# Fitting a Nanobody to Mini-ribonuclease 3

A phenylalanine sits beside a glycine on one helix of Mini-ribonuclease 3, a large aromatic ring next to a residue with no side chain. The surface around this pair is the target for a nanobody. Every structure and outcome here is computed, not measured in an assay.

Target sequence: MKEYANQLSDRFCGADVKMLSPLVLAYLGDACFELYIRSRIVKDNSQLPPDKLHRLTVGFVRASSQSDIVHGIWDDLSEEERAVVKKGRNAKSGTSPKNADITQYRYATGFEALVGYLLLAGSNDRLMEILDMSYNQVGFDMDM

Starting nanobody: EVQLVESGGGLVQAGGSLRLSCVASGIRIGKRSMAWYRQPPGNERDWVATIQGKFPVEADSVKGRFTVSRDNAKNTLYLQMNSLEPEDTATYYCWDNKDQIWGQGTLVTVSS

Predicted structure:
Amino acid sequence: MKEYANQLSDRFCGADVKMLSPLVLAYLGDACFELYIRSRIVKDNSQLPPDKLHRLTVGFVRASSQSDIVHGIWDDLSEEERAVVKKGRNAKSGTSPKNADITQYRYATGFEALVGYLLLAGSNDRLMEILDMSYNQVGFDMDM
Amino acid sequence: EVQLVESGGGLVQAGGSLRLSCVASGIRIGKRSMAWYRQPPGNERDWVATIQGKFPVEADSVKGRFTVSRDNAKNTLYLQMNSLEPEDTATYYCWDNKDQIWGQGTLVTVSS
């Protein structure tokens, strides 16, 4: 994942990540997070058939889980990272969520914007830290 | 060293219920993807159910009848088996995917 992320950021050379809208960052972050989660789910559940791997993956990537991640790791984020999350949370998509908690949806967008930002900015060590914390926050009982 | 010890198996009539337990030591089950498998007499081990985080998944053959759960305070994985059928007769095993560790198994026999 880290080397792949490096090659992606190199191909965006010349693009100013700060000029991208938070929704564009979230668009990329959604794909990045899903790829990471699928990879970890396969590693931790290698004998499961694809439909069961998919059901686990959906649990990790849904808006409520992403909102929980943001709230659980908030104190570990820098001020710059928190600003990216807030911009994504406050961004208007042009449509209202149909049957999701709007607060959860907005925080999920903020989380995905952070992931996309770290990916495109080439902050790949930090990206991997955030992704690992996110998986542990959802995939394991941290209150043990 | 990691150990998984299953219990709760036995003989039960069709339609009955049993709850299997798997007590773990050397690991924290809340930090793992944990699973139940079963091996019917003369057959291969088949996956039954997995739990990771708050997310259980079950094999289609047991969905709606079996529920996997855990109690992190007791470091124990559970399999609640309801509406048992003779086809559920098997030795049931607890499995830790990360360390690739099996328990010794507990026998469930469902009589018609």

Numbering runs sequentially along each chain, not by an antibody scheme. Each trial edits the working design, the best nanobody so far, and is compared with it.

## 1. G30L + V57L + N97V

Problem: What does a hydrophobic edit in each binding loop (CDR) do?

Solution: Predicted affinity falls sharply, and the starting design stays. Originally, G30 makes a backbone hydrogen bond to target D141, V57 rests on target R55 and L56, and N97 hydrogen-bonds to the target backbone at K43 and D44. The variant has no reliable placement, so no single edit can be blamed.

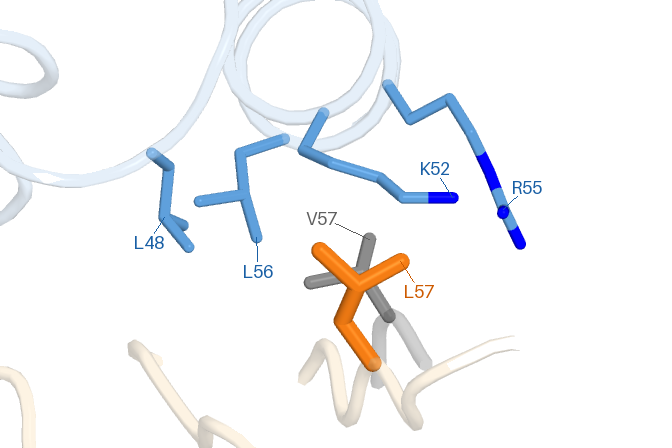
V57L near target L48, K52, R55 and L56, with the old side chain gray, the new one orange and target residues blue. Each close-up shows one of several predicted models, with close polar atoms joined by dashes; some don't hold up in repeat predictions, and the text doesn't count them.

## 2. G53Y + F55M

Problem: What if CDR2 gains a ring at 53 and loses one at 55?

Solution: The pair is predicted to strengthen binding, and both edits are kept. G53's backbone hydrogen bond to target G139 gives way to tyrosine packing against target G59, F60, S65 and V138. As the nanobody shifts, position 55 trades target F60 and V138 for R55 and L56, keeping G59. The two side chains plausibly cover the helix better together.

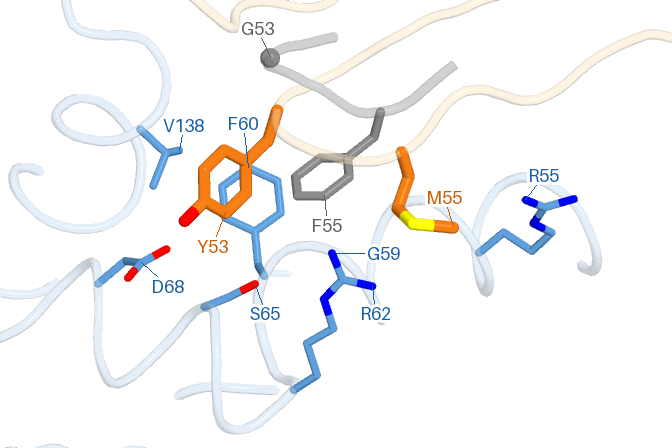
G53Y and F55M with target R55, G59, F60, S65 and V138.

## 3. N97Q

Problem: Does a longer amide in CDR3 matter?

Solution: Predicted affinity is about level, so N97 stays. Glutamine still lies against target D44 but loses the hydrogen bond to its backbone. In the shifted complex, binder K31 bonds to the backbone of target S134 and binder K54 meets target S65, which may compensate.

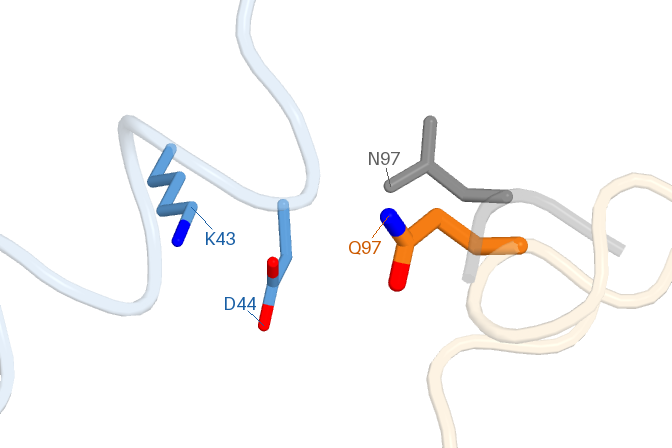
N97Q beside target K43 and D44.

## 4. Y53T

Problem: How does threonine compare with tyrosine at 53?

Solution: The calculation strongly disfavors it, and Y53 stays. Tyrosine spans target G59, F60, S65 and V138, whereas the threonine variant finds no convincing fit. Both carry a hydroxyl, which suggests that the ring's reach and flat surface are what count.

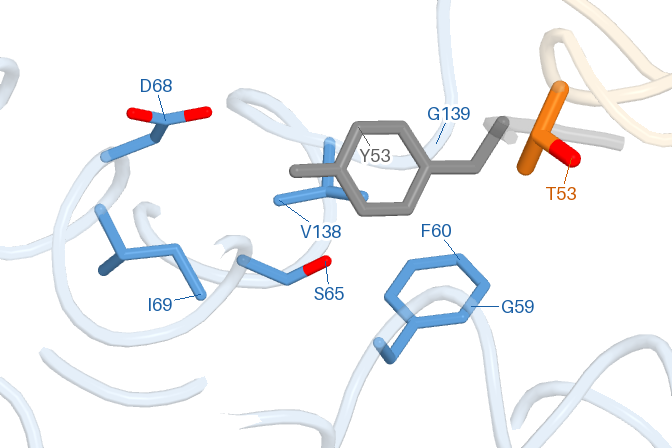
Y53T with target G59, F60, S65 and V138.

## 5. K31V + N97G + K98P

Problem: What follows from replacing two lysines and an asparagine in CDR1 and CDR3?

Solution: This variant is predicted to bind better and becomes the working design. The nanobody repositions, and V31 contacts target N136 and V138 where lysine met V138 and G139. G97 gives up the hydrogen bond to target D44 and only grazes it, as does P98, whose predecessor brushed target D141. These contacts do not clearly explain the gain.

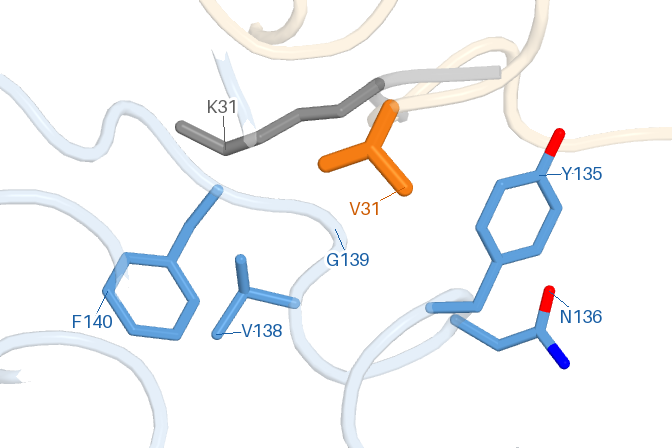
K31V near target N136, V138 and G139.

## 6. P56G

Problem: What happens when a rigid CDR2 proline becomes glycine?

Solution: Predicted affinity rises, and G56 is carried forward. Either residue only skims target R55, but binder T50 now settles against target L48, a contact also present at the start. A more flexible backbone may let the loop's neighbors seat better.

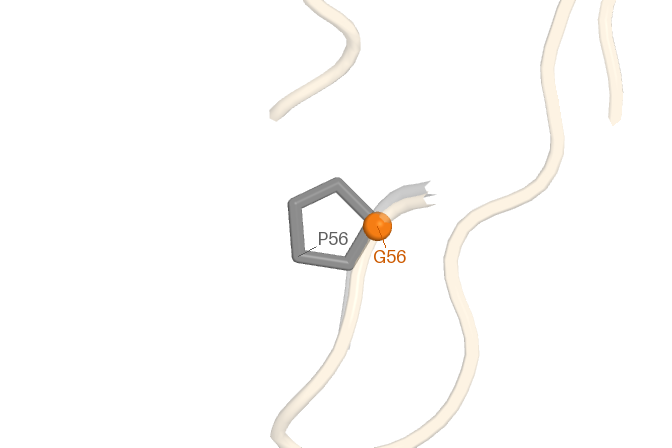
P56G, with no target residue close enough to be drawn.

## 7. M55F + P98K

Problem: What if positions 55 and 98 return to their starting residues?

Solution: The calculation finds little difference, so M55 and P98 remain. Phenylalanine keeps target R55 and G59 while exchanging L56 for V58 and R62, and K98 brushes target N136 instead of D44. Binder K54 gains contact with target G59 but nears the similarly charged target R62. Either hydrophobic side chain seems acceptable at 55.

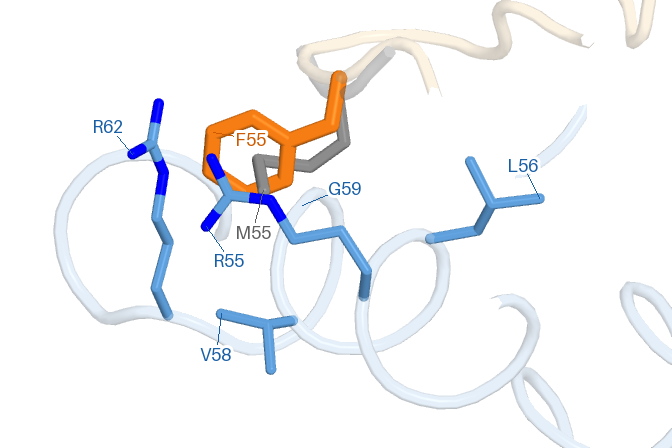
M55F with target R55, L56, V58, G59 and R62.

## 8. R28T + Y53G + M55F

Problem: How does the original 53 and 55 pairing fare now, with threonine at 28?

Solution: It is predicted to bind far worse and is dropped. G53 hardly reaches target F60 and G139, where tyrosine covered target G59, F60 and Q137. The complex shifts, F55 moves onto target F60, and T28 loses a faint contact with target D143. Given trial 4, the missing tyrosine is the likeliest cause.

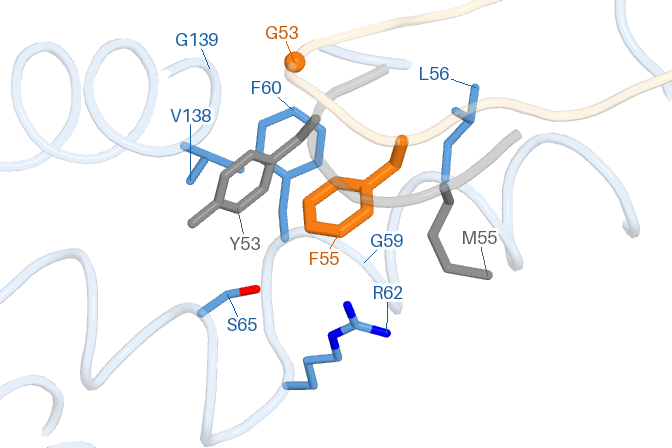
Y53G and M55F with target G59, F60, R62 and V138.

## 9. V31I + Y53A

Problem: What about more bulk at 31 and less at 53?

Solution: Predicted affinity falls steeply, and neither edit is kept. I31 contacts target F60, Y135 and N136 in place of Q137, while A53 retains only target F60 from tyrosine's partners. The new CDR1 packing apparently cannot make up for the ring.

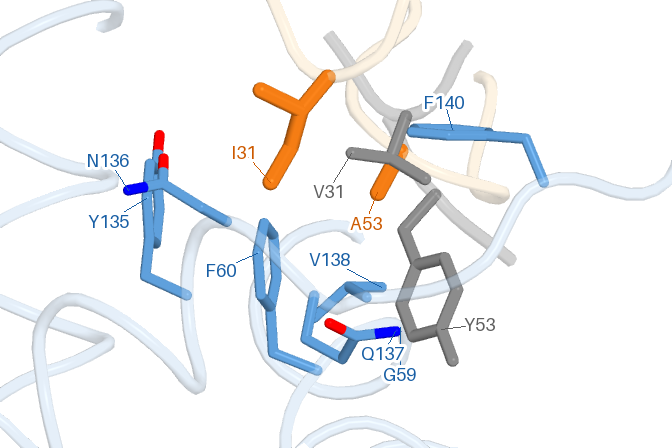
V31I and Y53A with target G59, F60, Y135, N136 and Q137.

## 10. R28K + Y53N

Problem: How does an amide at 53 perform alongside a conservative edit at 28?

Solution: The pair is predicted to weaken binding greatly and is set aside. N53 hydrogen-bonds to the backbone of target G59 and still touches target F60, but loses target Q137. K28 drops arginine's marginal contact with target D143. A new hydrogen bond seems a poor trade for broad aromatic packing.

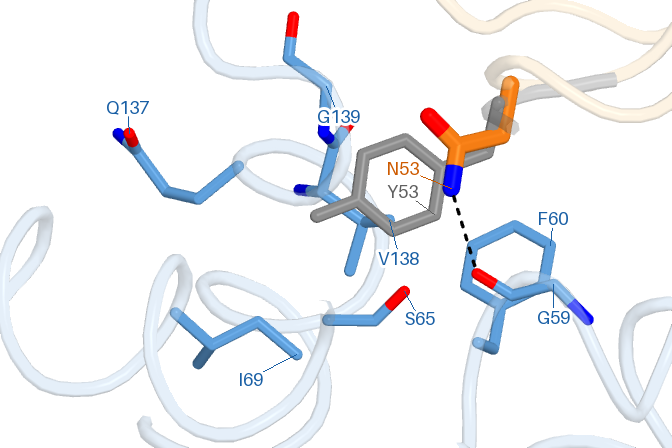
Y53N near target G59, F60 and Q137.

## 11. Q52W

Problem: What does tryptophan do in place of the CDR2 glutamine?

Solution: Predicted affinity falls a long way, so Q52 stays. Glutamine hydrogen-bonds to target N45 and Y135 while leaning on target F60, and the variant cannot be placed with confidence. Tryptophan is probably too bulky, and it cannot both donate and accept hydrogen bonds as an amide does.

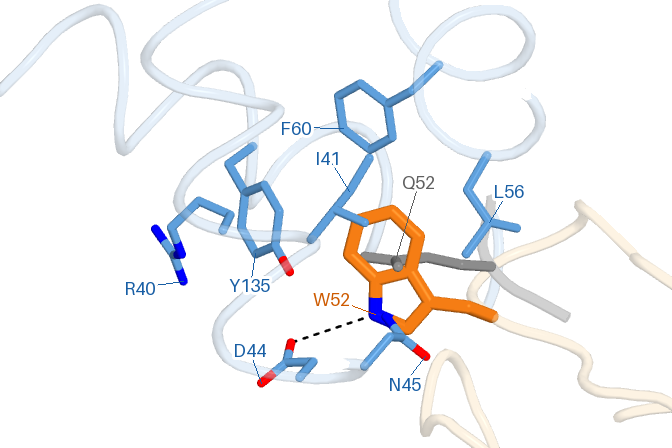
Q52W with target I41, N45, F60 and Y135.

## 12. R28E + Q52Y + M55D

Problem: What comes of two acidic residues plus tyrosine at 52?

Solution: The set is heavily disfavored by the calculation and is discarded. No dependable complex emerges. The edits remove Q52's amide, put a charge where M55 meets target R55, L56 and G59, and place an acid near target D143. Any of these could contribute.

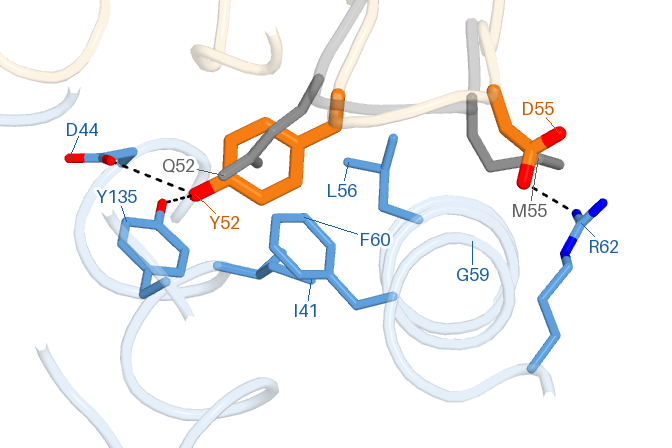
Q52Y and M55D with target L56, G59, F60 and Y135.

## 13. M55Y + V57W + E58D

Problem: How does CDR2 respond to two large rings and a shorter acid?

Solution: The variant is predicted to bind much worse, leaving the working design unchanged. Before the edits, M55 and V57 lie along the target helix from K52 to G59, and E58's backbone hydrogen-bonds to target K52. Crowding by tryptophan is plausible, but there is no trustworthy arrangement to confirm it.

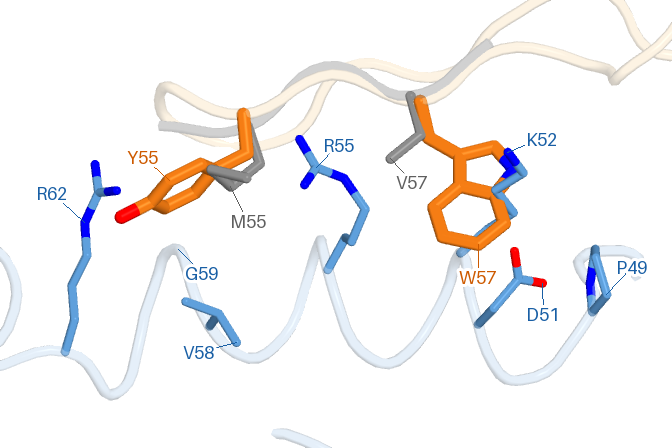
M55Y and V57W laid onto the earlier design's pose, near target K52, R55, G59 and R62.

## 14. V31S + T50I + Y53H

Problem: What if histidine supplies the ring at 53, with serine at 31 and isoleucine at 50?

Solution: Predicted affinity falls markedly, and all three edits are rejected. In the working design, V31 touches target Q137, T50 meets target L48, and Y53 covers target G59, F60 and Q137. The variant's position is uncertain. The smaller, more polar ring is a suspect, though its effect is not isolated.

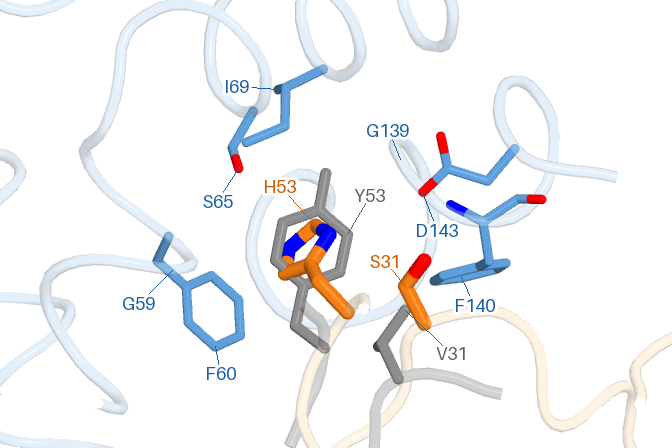
V31S and Y53H with target G59, F60, S65 and G139.

## 15. P98T

Problem: Does it matter whether position 98 is proline or threonine?

Solution: Predicted binding is essentially unchanged, and P98 stays. Both residues make only glancing contact with target D44, consistent with a tolerant position at the edge of the interface.

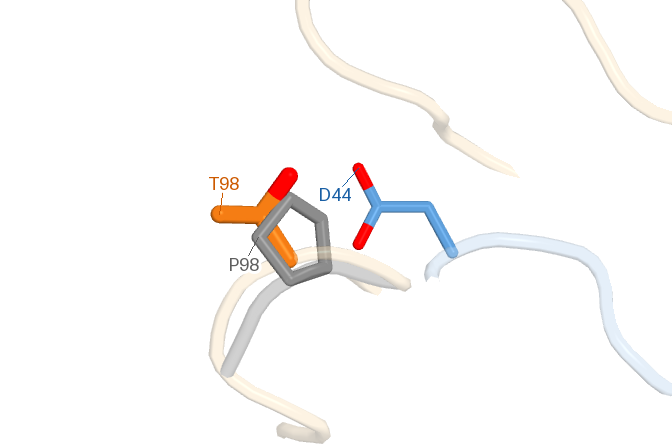
P98T beside target D44.

## 16. T50S + M55F

Problem: What happens with one less methyl group at 50 and phenylalanine at 55?

Solution: The edits are predicted to weaken binding substantially and are not kept. S50 only grazes target Q47 and L48, where threonine sat against L48. F55 makes the same contacts as in trial 7, and binder Y53 adds target S65. Since trial 7 was neutral, the lost methyl is the likelier cause, although T50S is never tested alone.

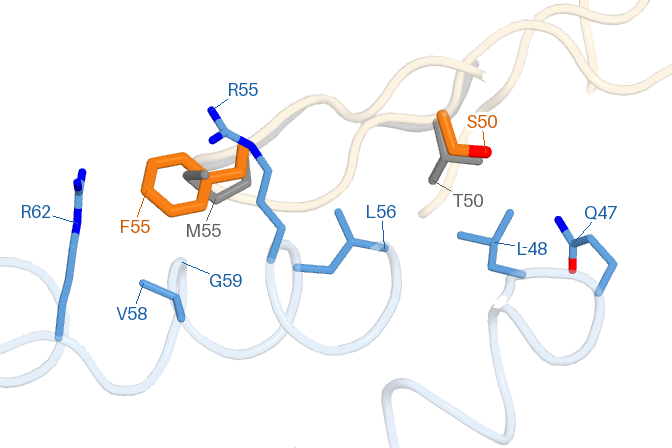
T50S and M55F with target Q47, L48, R55, G59 and R62.

## What the target asks of a binder

The best design carries K31V + G53Y + F55M + P56G + N97G + K98P, from trials 2, 5 and 6. It is predicted to bind far better than the start, with a confidently modelled interface.

Final nanobody: EVQLVESGGGLVQAGGSLRLSCVASGIRIGVRSMAWYRQPPGNERDWVATIQYKMGVEADSVKGRFTVSRDNAKNTLYLQMNSLEPEDTATYYCWDGPDQIWGQGTLVTVSS

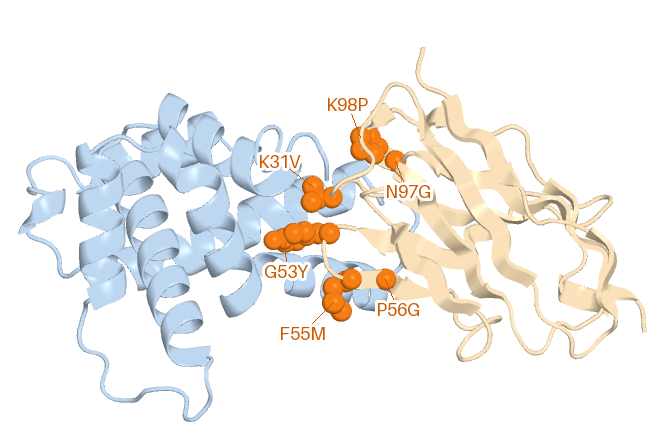
The final complex, with the target pale blue, the binder pale orange and side chains that differ from the start as orange spheres.

The predictions favor an interface built on CDR2, around target G59 and F60. They prefer tyrosine at binder position 53, probably because a flat ring can lie close over glycine and against phenylalanine. At 52 they prefer glutamine, whose amide links target N45 and Y135. Methionine or phenylalanine supplies hydrophobic packing at 55, compact V57 follows the same helix, and T50 meets target L48. Glycine is favored over proline at 56.

Around this core, binder S33 and Y37 hydrogen-bond to target N45 and Q47 respectively, and binder W47 rests on target L48 and K52. Salt bridges join binder K54 to target D68 and binder D60 to target K52. No trial edits these supporting positions.

CDR3 positions 97 and 98 touch lightly and accept several residues. The designs the predictions disfavor are those that replace Y53, put a large ring at 52 or, on the less certain evidence of combined edits, alter T50, enlarge V57 or place an acid at 55.